Biochemist: The target is a peptidoglycan-binding domain-containing protein from Streptomyces.

Target sequence: MSAVLACGVAVSPSAGAAVRPTCNTTKAVSVTSGHSVTVPAYGSSKNSTCKLVLNRSTENPAVKALQRSLKNCEGYSYLDVDGFYGPQTYLAVEALQKKYKLDPDGIYGPNTRDSMKHYSSTLGCARL

Starting nanobody, numbered sequentially along the chain: QVQLQESGGGLVQAGGSLRLSCAASGTISNIYFMGWYRQAPGKERELVAGITTDDTTLYADSVKGRFTISRDNAKNTVYLQMNSLKPEDTAVYYCAVKNPEYEGRGDGESYWGQGTQVTVSS

In silico complex, binder last:
């Protein structure tokens, strides 16, 4: 007897429980012909809808990209590009969010990504 | 929604100590950051100290070595031990709780206490 019909019910996460992954890589995003900015991204698909939060225990290339943009494009010249989202990075993101009239929560995510300028080795700085 | 209950503020002489407490209740499964901000008259609200669920701590330079943040996971409570208090520490202290999984006008959702007055007399 071969009963091969299996109806799996996919359990969708609730809308109020959606989880953004932590950025762990970078993505080059085209901003004009021949030029790109480098933004934090997640996974092999390089999904730039991801977050970065205070975390001093893990060096992260996505954090390096954020720090480079904050340092070179947003005026936080005192920042080290060390890959650790430490107190100085948290305070810089919080200040940046105030500047762009976002809630100053110190969390890098899609709203901060879309508001800030990002570093380009060939163009300088641009927004998405 | 998260509800915050603050306690521990008051009047103290310079050089003294206070301990602030903030208990979180409600929908707390997504709380990532608990911390303290302060606001003196005529000044912007500023970070004092914060702690994450993985025990990463953050302190303003002005309080390092004098203030210690800690938390009790079983009670969802954050504490701020404030030693060697100075008149410059006089402010309303606000508990803050942040959830990186919900968006407002930033990239997470922030919940704030009503504030507790700390007054340090010389």
């Amino acid at each position: 007897m071969s009963a091969v019909l299996a109806c799996g019910v996919a359990v969708s996460p609730s809308a109020g429980a959606a989880v953004r992954p932590t950025c762990n890589t970078t993505k080059a995003v085209s901003v004009t012909s021949g030029h790109s900015v480098t933004v934090p991204a997640y996974g092999s698909s390089k999904n730039s809808t991801c977050k970065l939060v205070l975390n001093r225990s893990t060096e992260n290339p996505a954090v390096k990209a954020l720090q480079r943009s904050l340092k070179n494009c947003e005026g936080y010249s005192y920042l080290d590009v060390d890959g650790f989202y430490g107190p100085q990075t948290y305070l810089a993101v919080e200040a940046l969010q105030k500047k762009y009239k976002l809630d100053p929560d110190g969390i890098y995510g899609p709203n901060t990504r879309d508001s800030m300028k990002h570093y380009s080795s060939t163009l300088g700085c641009a927004r998405l | 929604q998260v509800q915050l209950q603050e306690s521990g503020g008051g009047l103290v002489q310079a050089g003294g100590s206070l301990r602030l407490s903030c208990a979180a209740s409600g929908t707390i499964s997504n709380i990532y950051f608990m911390g303290w901000y302060r606001q003196a008259p005529g000044k912007e609200r500023e970070l004092v100290a914060g702690i994450t669920t993985d025990d990463t701590t953050l302190y303003a330079d002005s309080v390092k070595g004098r203030f210690t943040i800690s938390r009790d996971n079983a009670k969802n409570t954050v504490y701020l031990q404030m030693n060697s208090l100075k008149p410059e520490d006089t402010a309303v202290y606000y508990c803050a709780v942040k959830n990186p999984e919900y968006e407002g006008r930033g990239d997470g959702e922030s919940y704030w206490g009503q504030g507790t007055q700390v007054t340090v007399s010389s």

Every structure and binding effect discussed here is a prediction rather than a measurement.

What happens with Y32D in the nanobody's CDR1 together with G108R in CDR3?

Structural biologist: Predicted binding is much weaker, so the starting design remains the reference. There, Y32 rests against the target's V53, and the backbone of G108 hydrogen-bonds to the target's D105. The variant has no reliable binding pose. Either a charge beside valine or bulk in place of glycine could be responsible.

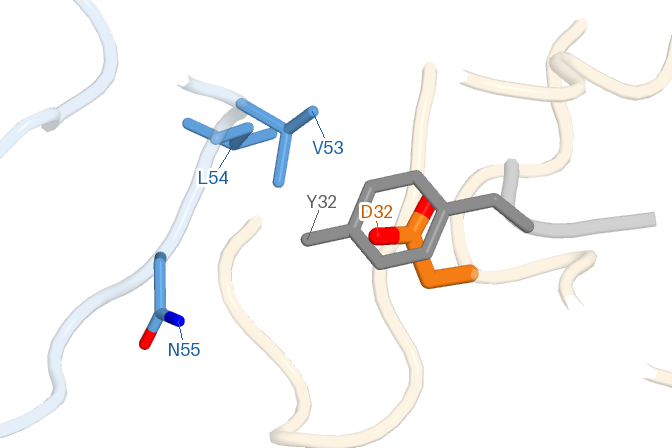
Y32D near the target's V53, L54 and N55, with the old side chain gray, the new one orange and target residues blue. Only one of the repeated predictions is pictured each time, with dashes for its possible hydrogen bonds; the description keeps to bonds found in a majority of the models.

Biochemist: And P100L, in CDR3?

Structural biologist: This variant is expected to be a stronger binder and becomes the reference. Proline touches the target's K51 and I107 and makes a backbone hydrogen bond to R20. Leucine keeps K51 and trades the others for V19, which plausibly suits its longer nonpolar side chain. The surroundings shift too: binder N30, Y32 and D54 gain contacts, while K98 and E101 lose hydrogen bonds to the target's backbone.

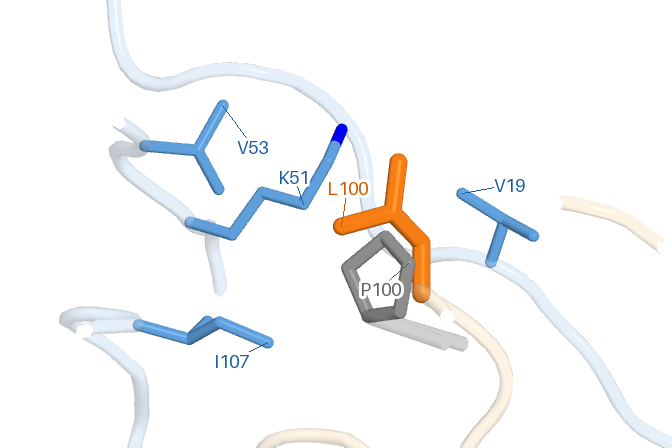
P100L with the target's V19, K51, V53 and I107.

Biochemist: What does E101S do next door?

Structural biologist: It is favored by the calculation and is carried forward. In the reference, glutamate lies against the target's A17, whereas serine only grazes A17, A18 and V19. Removing a charge from this nonpolar stretch may help. The gain could also be indirect, since binder T56 now hydrogen-bonds to the target's R56 backbone and binder L58 reaches L91, although Y32 loses the target's L54.

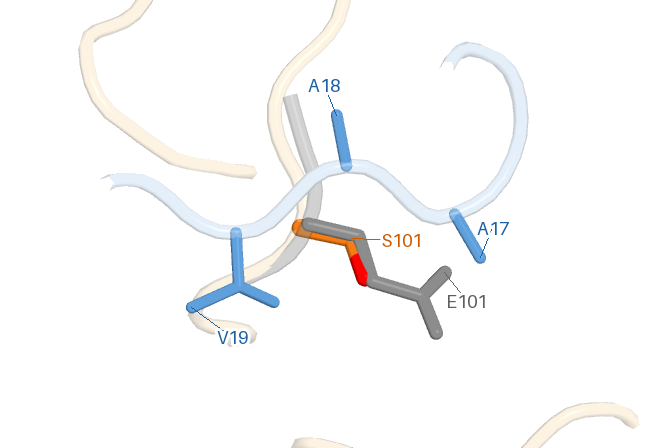
E101S beside the target's A17, A18 and V19.

Biochemist: How about D54S, in CDR2?

Structural biologist: Predicted binding is weaker, and aspartate stays. It sits against the target's N55 and R56, hydrogen-bonding with the latter. Serine holds no steady contact, and the bond from binder T56 to that arginine's backbone also disappears. An acidic group near arginine probably helps seat this loop.

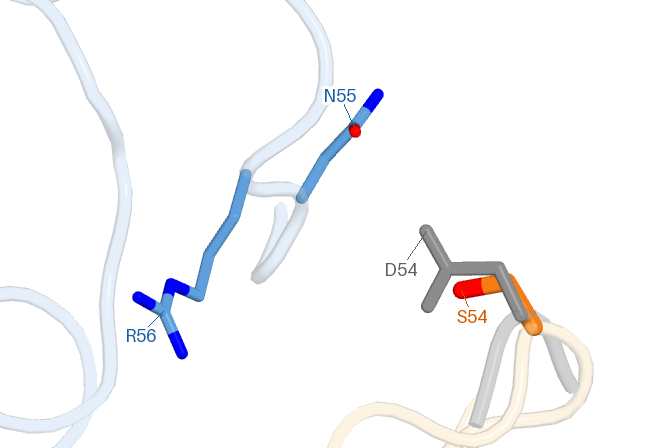
D54S with the target's N55 and R56.

Biochemist: Back in CDR3, what about D107T?

Structural biologist: That edit is predicted to be very harmful. Aspartate nestles against the target's I107, G109 and N111, hydrogen-bonding to the backbone of G109, N111 and T112 and to the T112 side chain. This is the start of a helix, where exposed backbone NH groups welcome a carboxylate. Neutral, branched threonine presumably cannot substitute, and no dependable pose emerges.

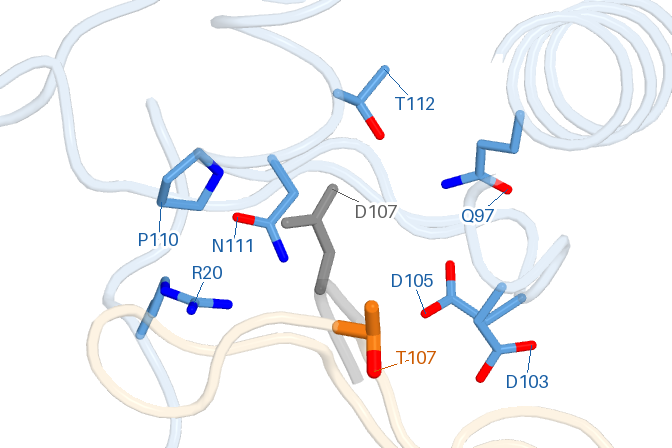
D107T laid onto the reference pose, with target residues including D105, P110, N111 and T112.

Biochemist: How does Y32I fare?

Structural biologist: It is strongly disfavored by the calculation. Isoleucine touches the target's V53 and I107 just as tyrosine does, so those contacts don't explain the size of the drop. Elsewhere, binder N30 leaves the target's V19 and binder D54 loses part of its hold on N55 and R56, despite some new CDR3 contacts. The aromatic ring may help position the neighboring loops.

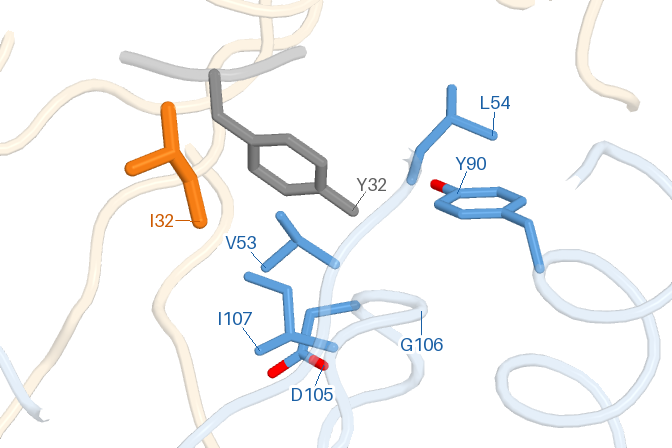
Y32I among target residues including V53, D105 and I107.

Biochemist: What comes of combining T56I in CDR2 with Y102P in CDR3?

Structural biologist: Predicted binding is stronger, and both edits enter the reference. Threonine touches the target's L54 and hydrogen-bonds to its R56 backbone. Isoleucine gives up that bond but covers the target's L54, N55, R56 and P87, a sensible place for nonpolar bulk.

At binder position 102, tyrosine lies along the target's A18, V19 and R20, with a backbone-to-backbone hydrogen bond to A18. Proline moves that bond to A17, touches A17 and R20, and may stiffen the loop. Binder D107 also gains a hydrogen bond to N111. Neither edit can be credited separately.

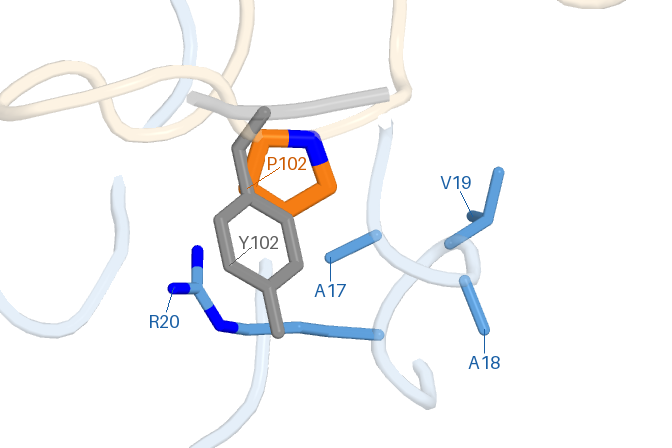
Y102P alongside the target's A17, A18, V19 and R20.

Biochemist: What is the result for G108N?

Structural biologist: The variant is expected to be a much weaker binder. Glycine's backbone hydrogen-bonds to the target's D105, right beside the binder's D107, and with asparagine the complex cannot be placed with confidence. As arginine here is also part of a strongly disfavored variant, the loop probably needs glycine's small size or unusual backbone freedom.

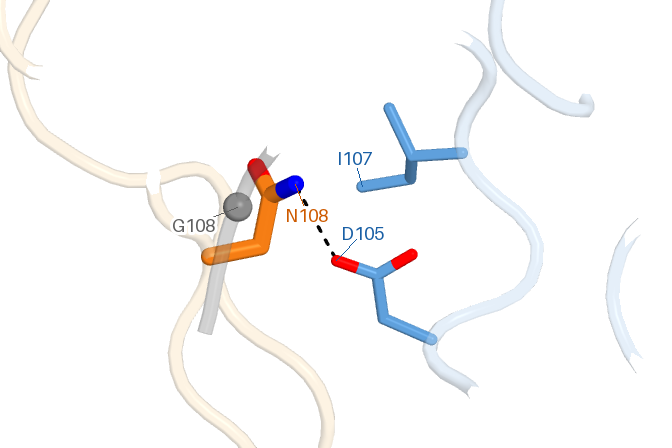
G108N near the target's D105 and I107.

Biochemist: And N30V in CDR1 paired with D54L?

Structural biologist: The pair is predicted to be harmful. Valine keeps asparagine's contact with the target's V19, but leucine loses aspartate's hydrogen bonds to the target's R56 and finds no lasting partner. The resemblance to D54S makes the second edit the likelier cause, though this variant doesn't isolate it.

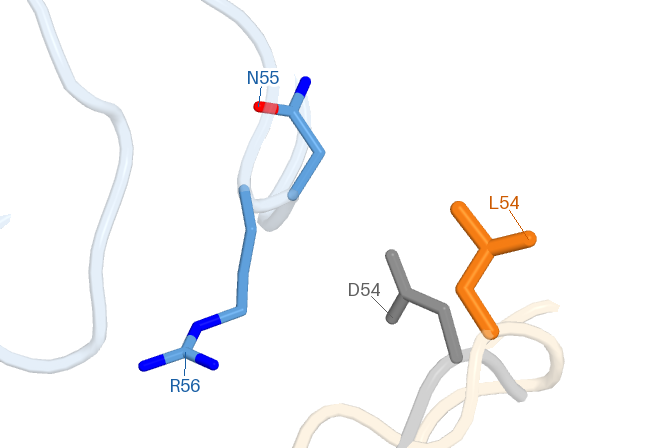
D54L with the target's N55 and R56.

Biochemist: What about G106L, in CDR3?

Structural biologist: Predicted binding is far weaker. Glycine makes a backbone hydrogen bond to the target's N111, and the leucine variant has no trustworthy pose. With G108, this glycine flanks the binder's D107, so a large side chain may crowd or distort the turn that presents the aspartate.

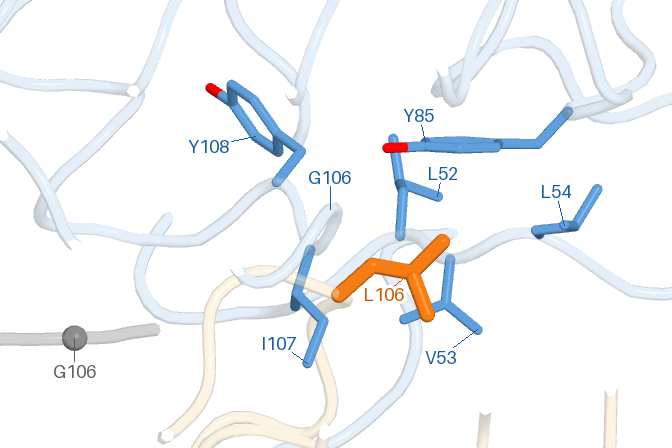
G106L laid onto the reference pose, with target residues including V53, G106, I107 and Y108.

Biochemist: Does I56L change anything?

Structural biologist: It is predicted to be harmless, with no clear gain, so isoleucine stays. Leucine covers the same target residues: L54, N55, R56 and P87. Binder F33 picks up the target's L54, while binder D54 loses its backbone hydrogen bond to the arginine. This patch seems indifferent to where the side chain branches.

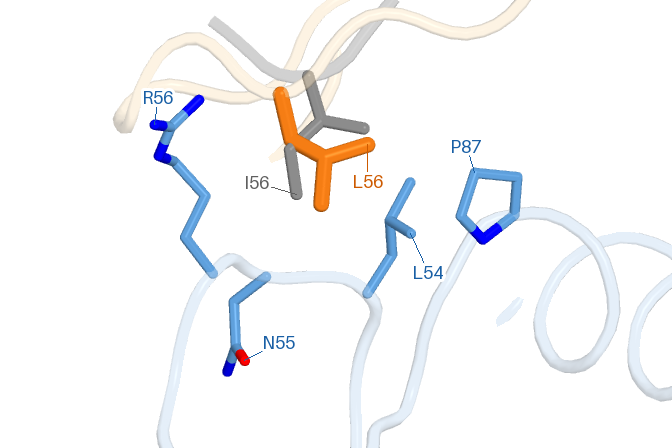
I56L against the target's L54, N55, R56 and P87.

Biochemist: How does D54E compare?

Structural biologist: Predicted binding is about the same, and the reference is unchanged. Glutamate preserves aspartate's hydrogen bonds with the target's R56 and also touches N55. Given that serine and leucine lose this attachment, the acidic group appears to matter more than its exact reach.

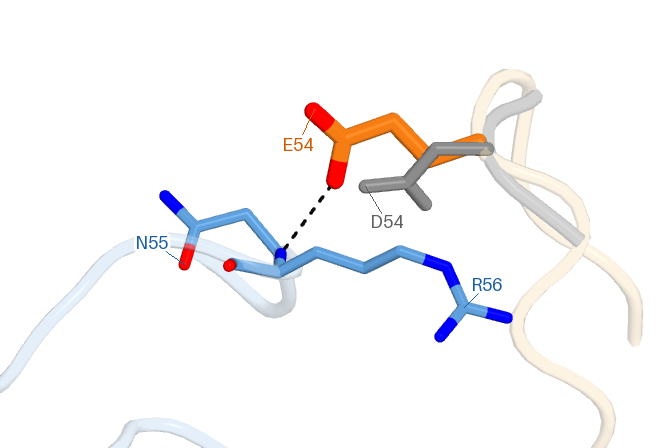
D54E beside the target's N55 and R56.

Biochemist: And N30M?

Structural biologist: The calculation neither favors nor disfavors it, so asparagine remains. Both side chains lean on the target's V19. Methionine's extra nonpolar length finds no further partner, which suggests a contact at the rim of the interface.

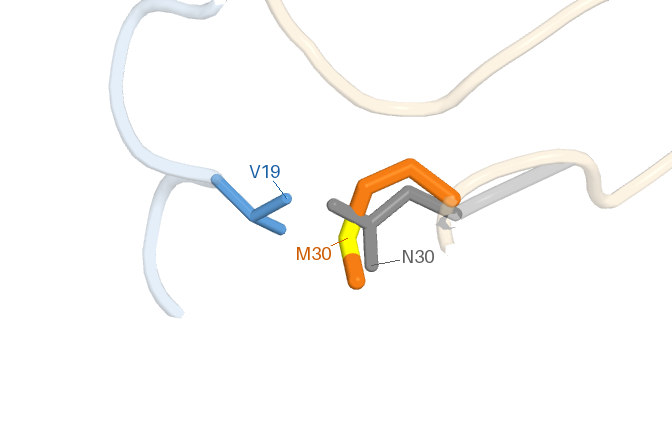
N30M with the target's V19.

Biochemist: What does L58I do in CDR2?

Structural biologist: The variant is expected to bind about as well as the reference, which keeps leucine. That residue meets the target's P87 and Y90 on a helix, and isoleucine adds the target's L54 and L91. Both suit this nonpolar surface, but touching more residues brings no evident predicted benefit.

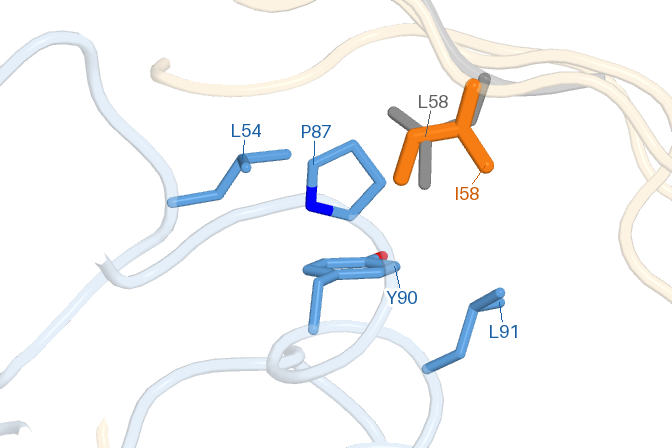
L58I with the target's L54, P87, Y90 and L91.

Biochemist: What happens with Y32R?

Structural biologist: It is heavily disfavored by the calculation. In the current reference, tyrosine lies against the target's V53 and I107 and hydrogen-bonds to the D105 backbone. Arginine leaves no convincing pose. Although it is large and can donate hydrogen bonds, its flexible, charged side chain is probably a poor replacement for a ring between nonpolar residues.

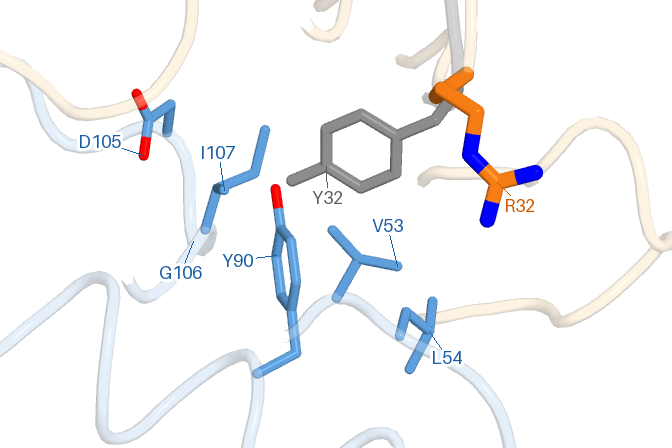
Y32R among target residues including V53, D105 and I107.

Biochemist: How about L58S together with D107L?

Structural biologist: Predicted binding is much weaker, with no reliable pose. Serine removes the nonpolar bulk that meets the target's P87 and Y90. Leucine removes the carboxylate that hydrogen-bonds around the target's G109, N111 and T112. D107T suggests that losing the aspartate could be enough, so the cost of L58S alone remains unknown.

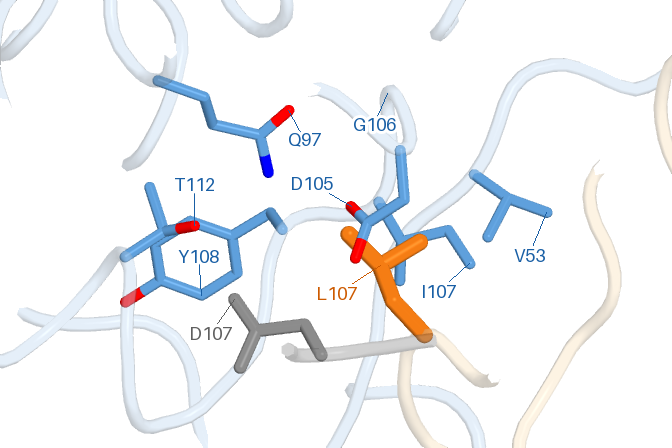
D107L laid onto the reference pose, with target residues including D105, I107, Y108 and T112.

Biochemist: And N30K with G104A, in CDR3?

Structural biologist: Together they are predicted to be harmless, without improving on the reference, so neither is kept. Lysine touches the target's V19 as asparagine does, and alanine, like glycine, only brushes N111. Binder R105 gains a backbone-to-backbone hydrogen bond with the target's D103. This glycine apparently has room for a methyl group, at least in this pairing.

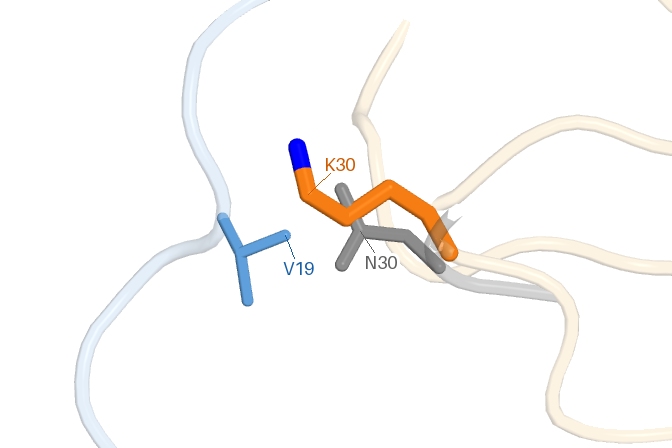
N30K beside the target's V19.

Biochemist: What about Y32G?

Structural biologist: This is expected to be a far weaker binder, and tyrosine stays. Glycine removes the side chain that meets the target's V53 and I107 and bonds to the D105 backbone, and no credible pose remains. Together with isoleucine and arginine, this suggests a need for tyrosine's particular shape and chemistry.

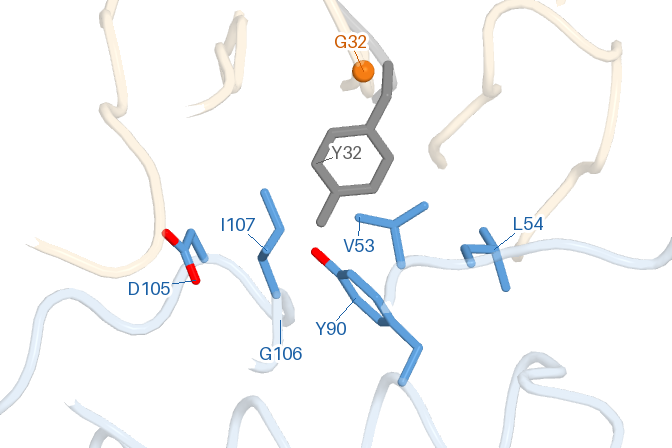
Y32G with target residues including V53, D105 and I107.

Biochemist: Which design comes out best overall?

Structural biologist: The one carrying T56I, P100L, E101S and Y102P. Its predicted binding is much stronger than that of the starting nanobody, and its interface is modelled with confidence.

Final sequence: QVQLQESGGGLVQAGGSLRLSCAASGTISNIYFMGWYRQAPGKERELVAGITTDDITLYADSVKGRFTISRDNAKNTVYLQMNSLKPEDTAVYYCAVKNLSPEGRGDGESYWGQGTQVTVSS

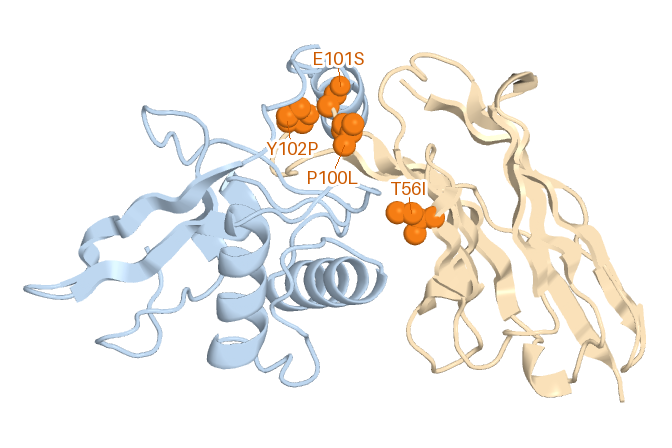
The whole final complex, with the target pale blue, the binder pale orange and side chains that differ from the start as orange spheres.

Biochemist: So what does this target want from a binder?

Structural biologist: The predictions favor an aspartate at binder position 107, facing the helix start around the target's G109, N111 and T112, with glycines at 106 and 108. They also favor tyrosine at 32, against the target's V53 and I107, and an acidic residue at 54, beside the target's R56.

Around those anchors, they favor leucine at binder position 100 for the target's V19, K51 and V53, a small serine at 101, and the combination of proline at 102 with isoleucine or leucine at 56. Either leucine or isoleucine suits 58, against the target's P87 and Y90. Binder Y37 and K98 make polar contacts with the target's Y90 and E94, but no variant tests their importance. Position 30 appears tolerant.

The changes to avoid, by these predictions, are replacing the binder's Y32 or D107, adding side chains at 106 or 108, and removing the acid at 54.